Q: The target is an RNase H type-1 domain-containing protein, possibly just one domain of it: MKRIDIYIYTACHARKTGPAVYRAILEYVTVKTNLLIDEGKIEDTTKNRAVVEAALRALHRIKKGERMEITIHTESEYFIRILKDLNRYAGADWQKANKQNIKNADLWKQIYVFATLHKLRADLNLDKYNCKTILEGRLTDD

The starting binder is a nanobody, numbered sequentially along its chain: QVQLVETGGGLVQPGGSLRLSCTASGFTFSDYIMTWYRQAPGKQRELVAVISTDNGMTNYTDSVRGRFTISRDNTKNMVYLQMNSLKPEDTAVYYCNVVEYSSWGQGTQVTVSS

Co-folded model of the target and the binder:
Amino acid sequence: MKRIDIYIYTACHARKTGPAVYRAILEYVTVKTNLLIDEGKIEDTTKNRAVVEAALRALHRIKKGERMEITIHTESEYFIRILKDLNRYAGADWQKANKQNIKNADLWKQIYVFATLHKLRADLNLDKYNCKTILEGRLTDD
Amino acid sequence: QVQLVETGGGLVQPGGSLRLSCTASGFTFSDYIMTWYRQAPGKQRELVAVISTDNGMTNYTDSVRGRFTISRDNTKNMVYLQMNSLKPEDTAVYYCNVVEYSSWGQGTQVTVSS
């Protein structure tokens, strides 16, 4: 099974909601390492939501019609926790025990569609591409 | 502007067949995963079928696996749902969708009844 590694970087300092910037590096190794960079700005978001949105935008860049093993690397423990339990949330109609929807259910439903076609995993991003400081600077460069 | 138009629904007896069609416009259709959802009265929409950007990969909810087939024609910007061996519990409004969009079309009603 062919492998894609997606390294997610986000910067968002909102206490409630505010702007965020992201960079996703899609790594696909054949005879050489191929990189695709997807980056942009997300308006009116939270720290947690920005990570989910960045991951979803990166997933849309994958145009392969074959099953892939996709590892999403992030600093977000929130993202890793929800992705690990994604099938359970889908089976529970995206609801918590109290029948309220999980946070960001609208985005997690979309990630789940990719998980029905591909093998999705999440892991830590230890700043492999050294983008953390640069991205924090972009958030303040208005 | 993204538009999704579902057609092909109707009234059919149990055990019958229908083929749903969805015409898509306003985006580069071949770049996106397409889905079918359904919503029965009093229930939330549920994912029924998904297809990759070509006809290479599909998946289905367990209740329709082996009876329904999703397909697409990227030259016509169309996605289809062939529904065989229909059961009364398949009665719902059926919607196609693009993974990124939260907008829904009118859908097409499928009613399976004696």

A: All the structures and binding outcomes here are computed predictions, with nothing measured.

Q: The first step swaps the binder's glutamate 100 to tyrosine, in CDR3. What happens?

A: Predicted binding is stronger, so the swap is kept. Glu100 touches and hydrogen-bonds to the target's His60. Tyr100 instead lies against the target's Leu56 and Arg57, hydrogen-bonds to Arg57 and makes a backbone hydrogen bond to Gln110. The binder's Val99 loses touch with His60, but the ring's broader contact with the helical surface probably outweighs that.

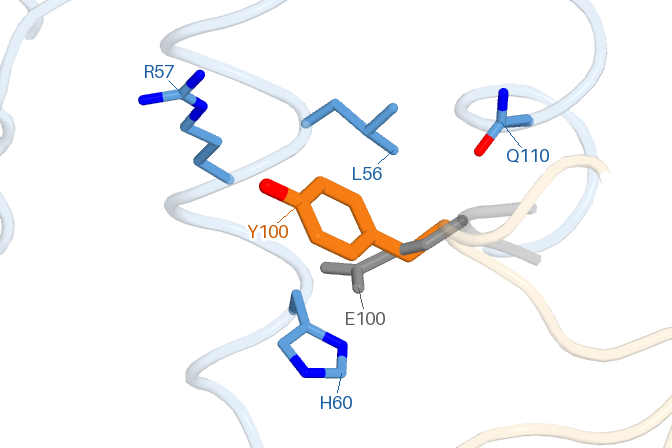
Glutamate 100 to tyrosine, with the old side chain gray, the new one orange and the target's Leu56, Arg57, His60 and Gln110 blue. Each close-up shows one of several predicted models, with close polar atoms joined by dashes; the description keeps to bonds found in a majority of the models.

Q: What about glycine 56 to asparagine, in CDR2?

A: Predicted binding is essentially unchanged, and Gly56 stays. Either residue only grazes the target's Gly65, so the added amide seems to find no partner.

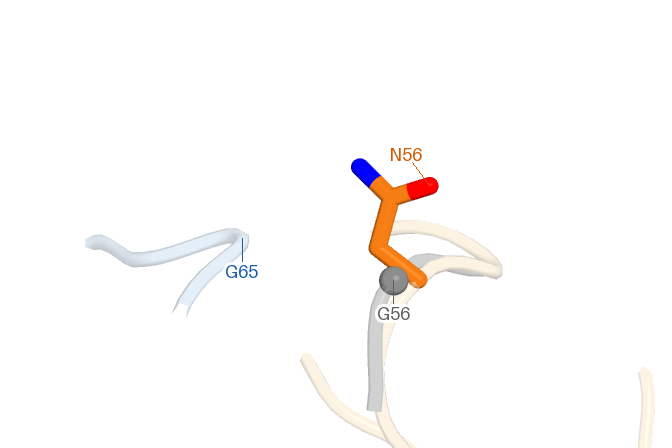
Glycine 56 to asparagine, beside the target's Gly65.

Q: And threonine 53 to tyrosine with asparagine 59 to arginine, both in CDR2?

A: The pair makes predicted binding stronger and joins the best design so far. Thr53 hydrogen-bonds to the backbone of the target's Lys63, whereas Tyr53 rests against Lys63 and bonds to the backbone of Ile62. Arg59 keeps Asn59's contact and backbone hydrogen bond with the target's Thr116 and also reaches Leu117. The binder's Tyr100 now touches the target's His60 too. The extra packing may offset having Arg59 near the target's positive Arg67, though neither swap can be credited alone.

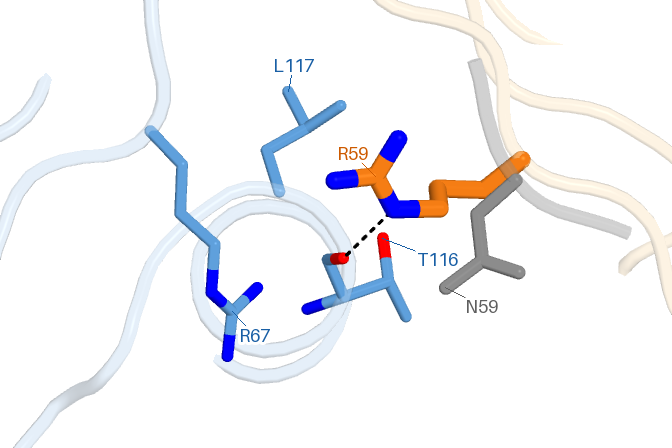
Asparagine 59 to arginine, with the target's Arg67, Thr116 and Leu117.

Q: How do isoleucine 33 to valine and threonine 35 to leucine fare, in CDR1?

A: Predicted binding is much weaker, with no reliable placement of the binder, and both are dropped. Ile33 normally sits against the target's Phe114 and Leu117, and Thr35 against Val113. Shrinking one side chain while enlarging its neighbour may spoil the fit to this hydrophobic patch, but either could be responsible.

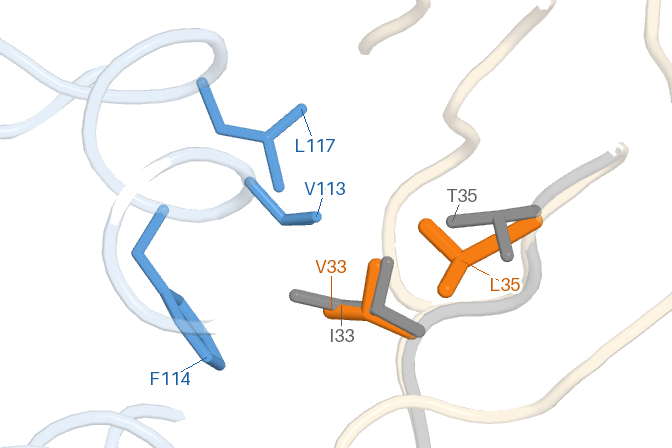
Isoleucine 33 to valine and threonine 35 to leucine, with the target's Val113, Phe114 and Leu117.

Q: What does methionine 57 to proline do in CDR2?

A: It gives weaker predicted binding, so Met57 stays. Methionine stretches across the target's Glu66, Arg67 and Leu117, while proline touches only Gly65. The short ring probably lacks the reach, and it may also constrain the binder's loop.

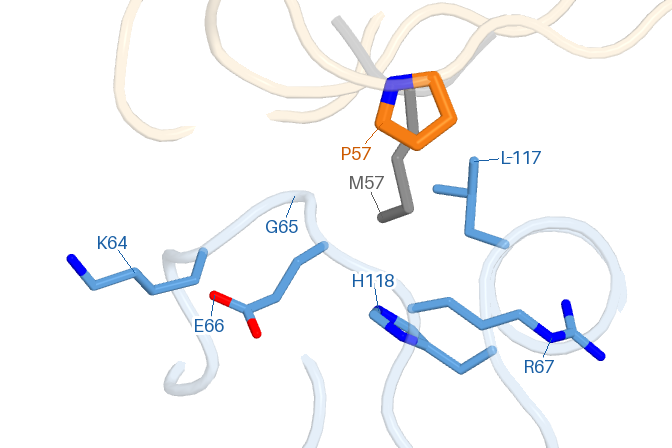
Methionine 57 to proline, with the target's Gly65, Glu66, Arg67 and Leu117.

Q: And serine 102 to asparagine, in CDR3?

A: Predicted binding is about the same, and the swap is left out. Ser102 just brushes the target's Gln110, and Asn102 has no consistent contact, so little appears to be at stake.

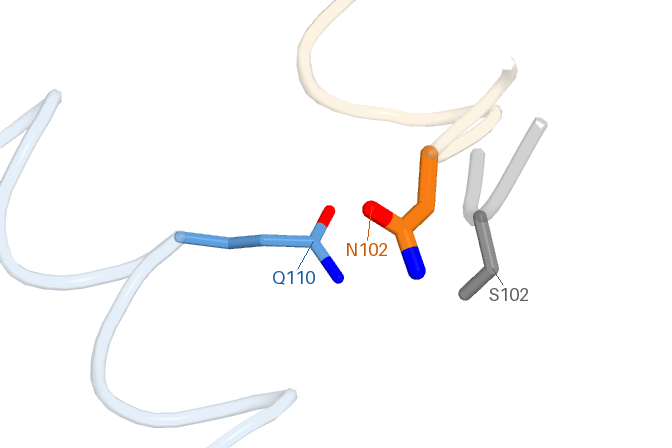
Serine 102 to asparagine, near the target's Gln110.

Q: The next step pairs serine 52 to arginine, in CDR2, with tyrosine 100 to histidine. What follows?

A: Much weaker predicted binding follows, and the modelled complex is too uncertain to interpret. Neither swap is kept. Ser52 lies against the target's Leu117, where arginine may be too bulky. Histidine may also cover less than Tyr100, which touches the target's Leu56, Arg57 and His60 and makes a backbone hydrogen bond to Gln110. The two effects cannot be separated.

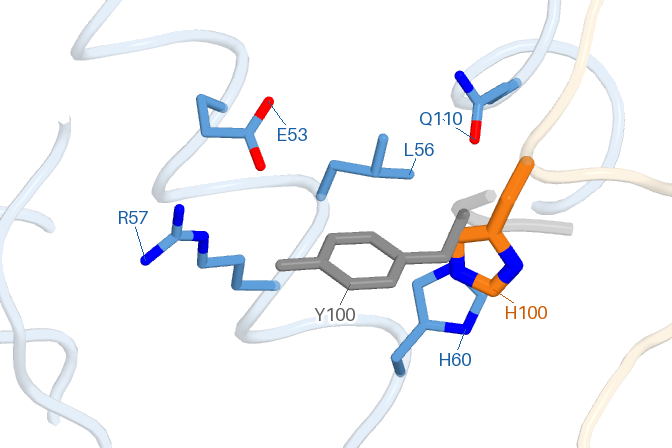
Tyrosine 100 to histidine, with the target's Leu56, Arg57, His60 and Gln110.

Q: What about tyrosine 53 to phenylalanine with arginine 59 to glutamine?

A: Predicted binding is weaker, so both are discarded. The binder shifts on the target. Phe53 loses tyrosine's hydrogen bond to the target's Ile62 backbone and its packing on Lys63, and only skims Lys64. Gln59 holds none of arginine's contacts with the target's Thr116 and Leu117. Removing the positive charge near Arg67 apparently does not make up for these combined losses.

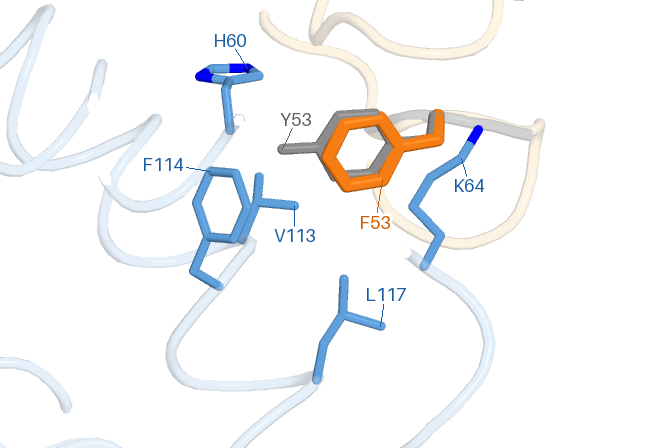
Tyrosine 53 to phenylalanine, with the old binder laid onto the new pose near the target's His60, Lys64, Phe114 and Leu117.

Q: And aspartate 31 to glutamate, in CDR1, with tyrosine 100 to arginine?

A: There is no real change in predicted binding, and the best design so far stands. Glu31 makes the same backbone hydrogen bond to the target's Lys63 as Asp31. Arg100 still touches the target's His60 but gives up Leu56, Arg57 and Gln110. The contacts do not explain why that costs so little.

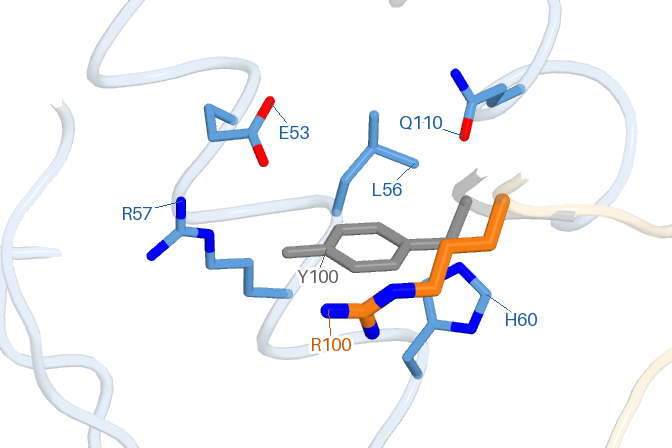
Tyrosine 100 to arginine, with the target's Leu56, Arg57, His60 and Gln110.

Q: How do tyrosine 53 to leucine and methionine 57 to leucine fare?

A: With these, predicted binding is stronger, and both carry forward. Leu53 gives up the hydrogen bond to the target's Ile62 but lies along Lys63, Lys64 and Gly65. Leu57 retains methionine's contacts with the target's Glu66, Arg67 and Leu117.

Nearby, the binder's Ser52 now touches the target's Gly65 and hydrogen-bonds to its backbone, while Asp31 trades its backbone hydrogen bond to Lys63 for packing. Together the leucines seem to seat CDR2 more closely on this target loop, though their separate shares are unknown.

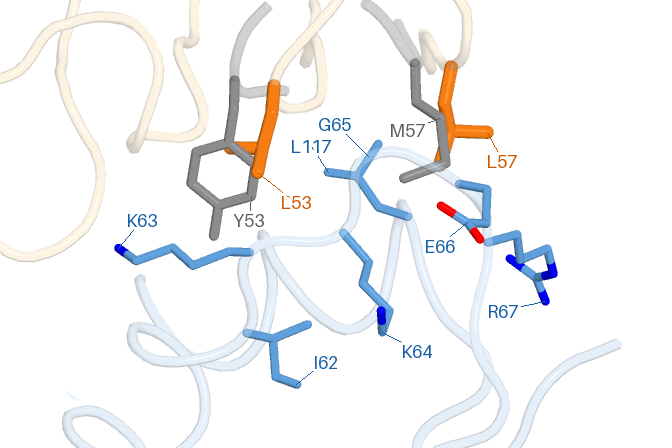
Tyrosine 53 to leucine and methionine 57 to leucine, with the target's loop from Ile62 to Arg67 and its Leu117.

Q: What comes of leucine 57 to arginine with arginine 59 to lysine?

A: Predicted binding becomes far weaker, so the pair is dropped. Arg57 keeps leucine's contacts and adds a hydrogen bond to the backbone of the target's Leu117, but brings a positive charge close to Arg67. Lys59 touches only the target's Thr116, losing the hydrogen bond there and the contact with Leu117, which the binder's Ser52 now touches. Repulsion at 57, a looser hold at 59, or both could be the cause.

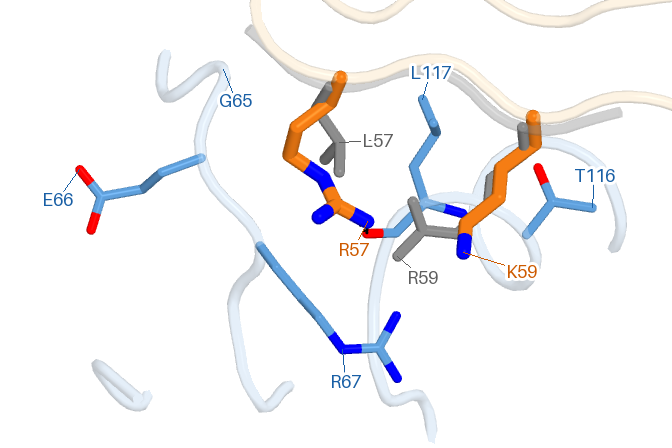
Leucine 57 to arginine and arginine 59 to lysine, with the target's Glu66, Arg67, Thr116 and Leu117.

Q: And isoleucine 33 to leucine?

A: Predicted binding is much weaker, and Ile33 stays. Leucine still touches the target's Phe114 and Leu117, but the binder's Ser52 loses its packing and hydrogen bond with Gly65, and Asp31 returns from packing on Lys63 to a backbone hydrogen bond. The two side chains are the same size, so the different branching probably changes how the binder sits.

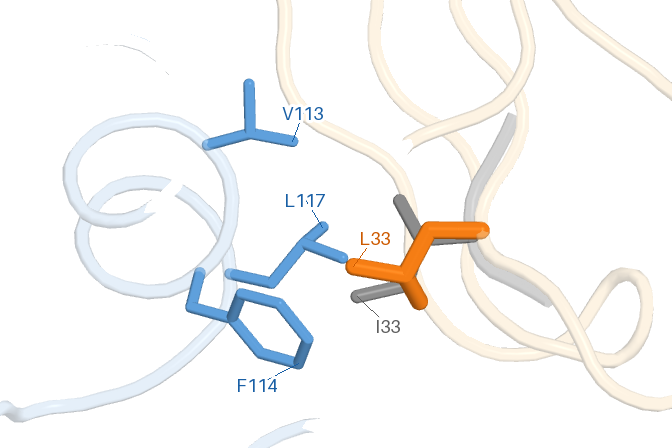
Isoleucine 33 to leucine, with the target's Val113, Phe114 and Leu117.

Q: What does serine 102 to asparagine do in the best design so far?

A: It again leaves predicted binding about level and is not adopted. Neither residue keeps a lasting contact with the target.

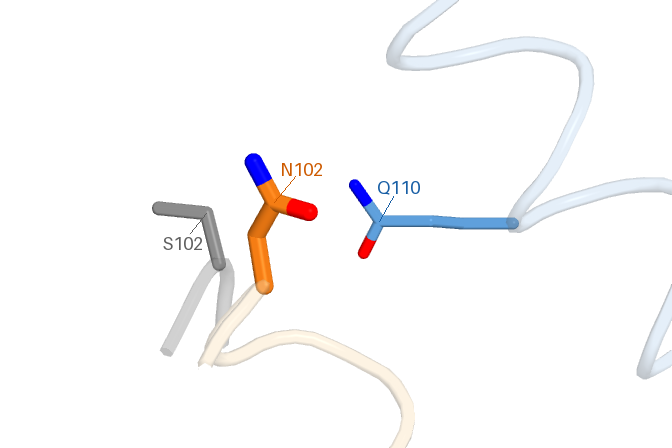
Serine 102 to asparagine, with the target's Gln110.

Q: What about tyrosine 32 to histidine, in CDR1, with serine 52 to glutamine?

A: The result is far weaker predicted binding, without a trustworthy model of the complex, so both are set aside. Tyr32 touches and hydrogen-bonds to the target's His60, and Ser52 does likewise with Gly65 through that residue's backbone. Histidine may fall short, or glutamine may crowd the loop. Both larger replacements for Ser52 come with a second swap, so a need for smallness there is only a suggestion.

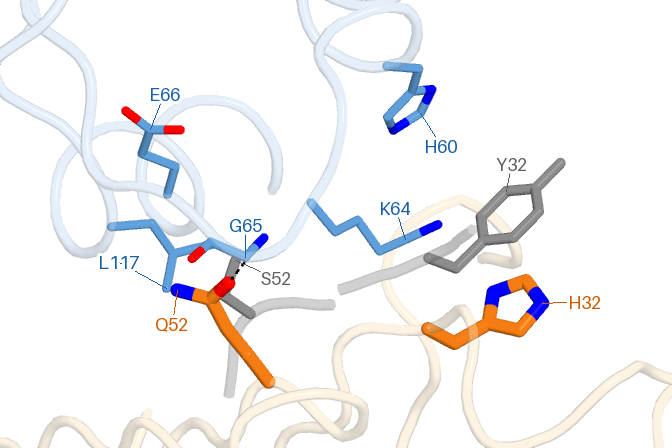
Tyrosine 32 to histidine and serine 52 to glutamine, with the target's His60, Lys64, Gly65 and Glu66.

Q: And isoleucine 33 to leucine together with serine 102 to asparagine?

A: Predicted binding is weaker, and neither is kept. Leu33 touches the target's Phe114 and Leu117 as isoleucine does, and position 102 stays clear of the target. The single swaps point to Leu33 as the cause, although the contacts do not account for the loss here.

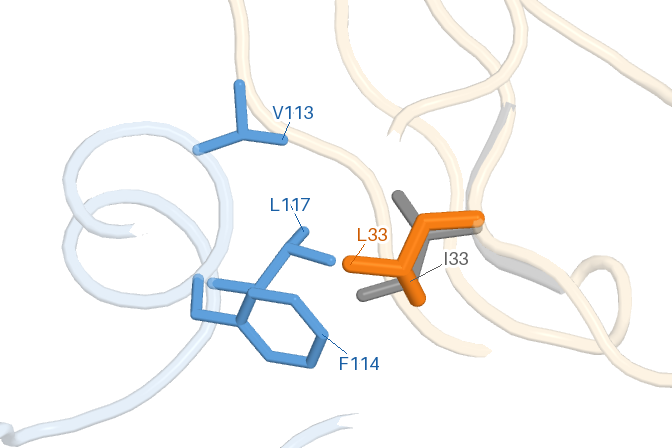
Isoleucine 33 to leucine, beside the target's Val113, Phe114 and Leu117.

Q: How does threonine 58 to isoleucine, in CDR2, fare with serine 102 to asparagine?

A: Predicted binding turns much weaker, and the pair is discarded. Neither residue at 58 steadily touches the target, and Asn102 only grazes its Gln110. Yet the binder's Ser52 loses its hold on Gly65, and Asp31 its packing on Lys63. Since Asn102 alone changes little, Ile58 is the likelier cause, perhaps by altering the shape of CDR2.

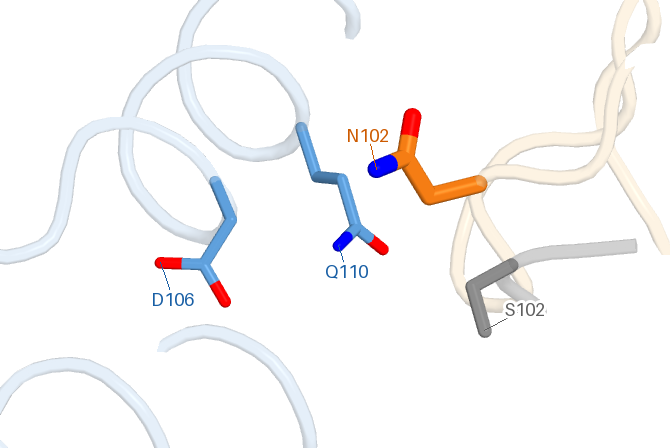
Serine 102 to asparagine, with the target's Asp106 and Gln110.

Q: And aspartate 54 to serine with threonine 58 to isoleucine, both in CDR2?

A: Here predicted binding is weaker, and both are dropped. Neither position has a steady target contact before or after, but the same Ser52 and Asp31 contacts with the target's Gly65 and Lys63 disappear. Both steps containing Ile58 share this pattern, which suggests an indirect effect, though it is never tried alone.

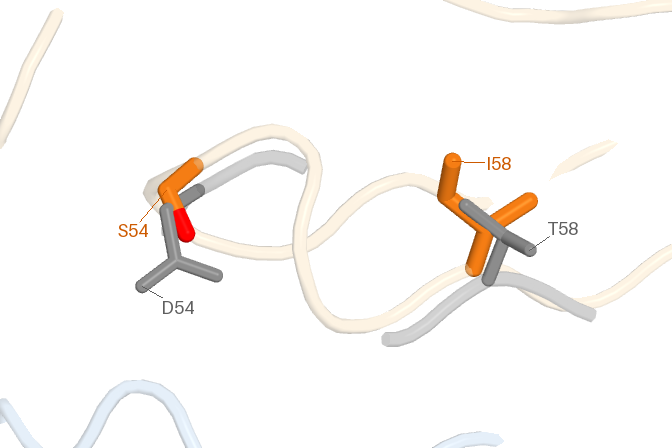
Aspartate 54 to serine and threonine 58 to isoleucine, with no target residue close enough to be drawn.

Q: Which design is best overall?

A: The one from step ten, carrying Leu53, Leu57, Arg59 and Tyr100. Its predicted binding is far stronger than the starting nanobody's, and its interface is modelled with confidence: QVQLVETGGGLVQPGGSLRLSCTASGFTFSDYIMTWYRQAPGKQRELVAVISLDNGLTRYTDSVRGRFTISRDNTKNMVYLQMNSLKPEDTAVYYCNVVYYSSWGQGTQVTVSS

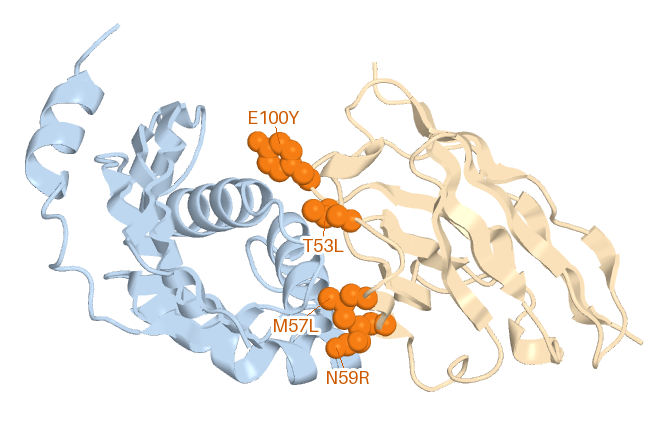
The final complex, with the target pale blue, the binder pale orange and the side chains that differ from the start as orange spheres.

Q: What does this target want from a binder?

A: The predictions favor closely fitted, largely nonpolar cover for the target's Val113, Phe114 and Leu117, supplied by the binder's Ile33, Thr35, Val50 and Val99. Shape matters most clearly at 33, where even leucine is a poor substitute. In the framework, the binder's Leu47 and Gln44 rest on the target's Tyr112 and Asp93.

Along the target's loop from Lys63 to Arg67, they favor leucines at binder positions 53 and 57, a small hydrogen-bonding Ser52 at Gly65, and an acidic residue at 31, where Asp31 forms a salt bridge with Lys63 in the final model. The binder's long Arg59 reaches Thr116 and Leu117 despite the like charge nearby. On the target's other helix, Tyr32 meets His60 and Tyr100 covers Leu56 and Arg57. Tyrosine is preferred over glutamate at 100, although arginine is tolerated alongside Glu31.

The predictions argue against proline at binder position 57 and, less certainly because the swaps come in pairs, against arginine at 57, bulk at 52, shorter residues at 59 and isoleucine at 58. Asparagine at 56 or 102 brings no predicted gain.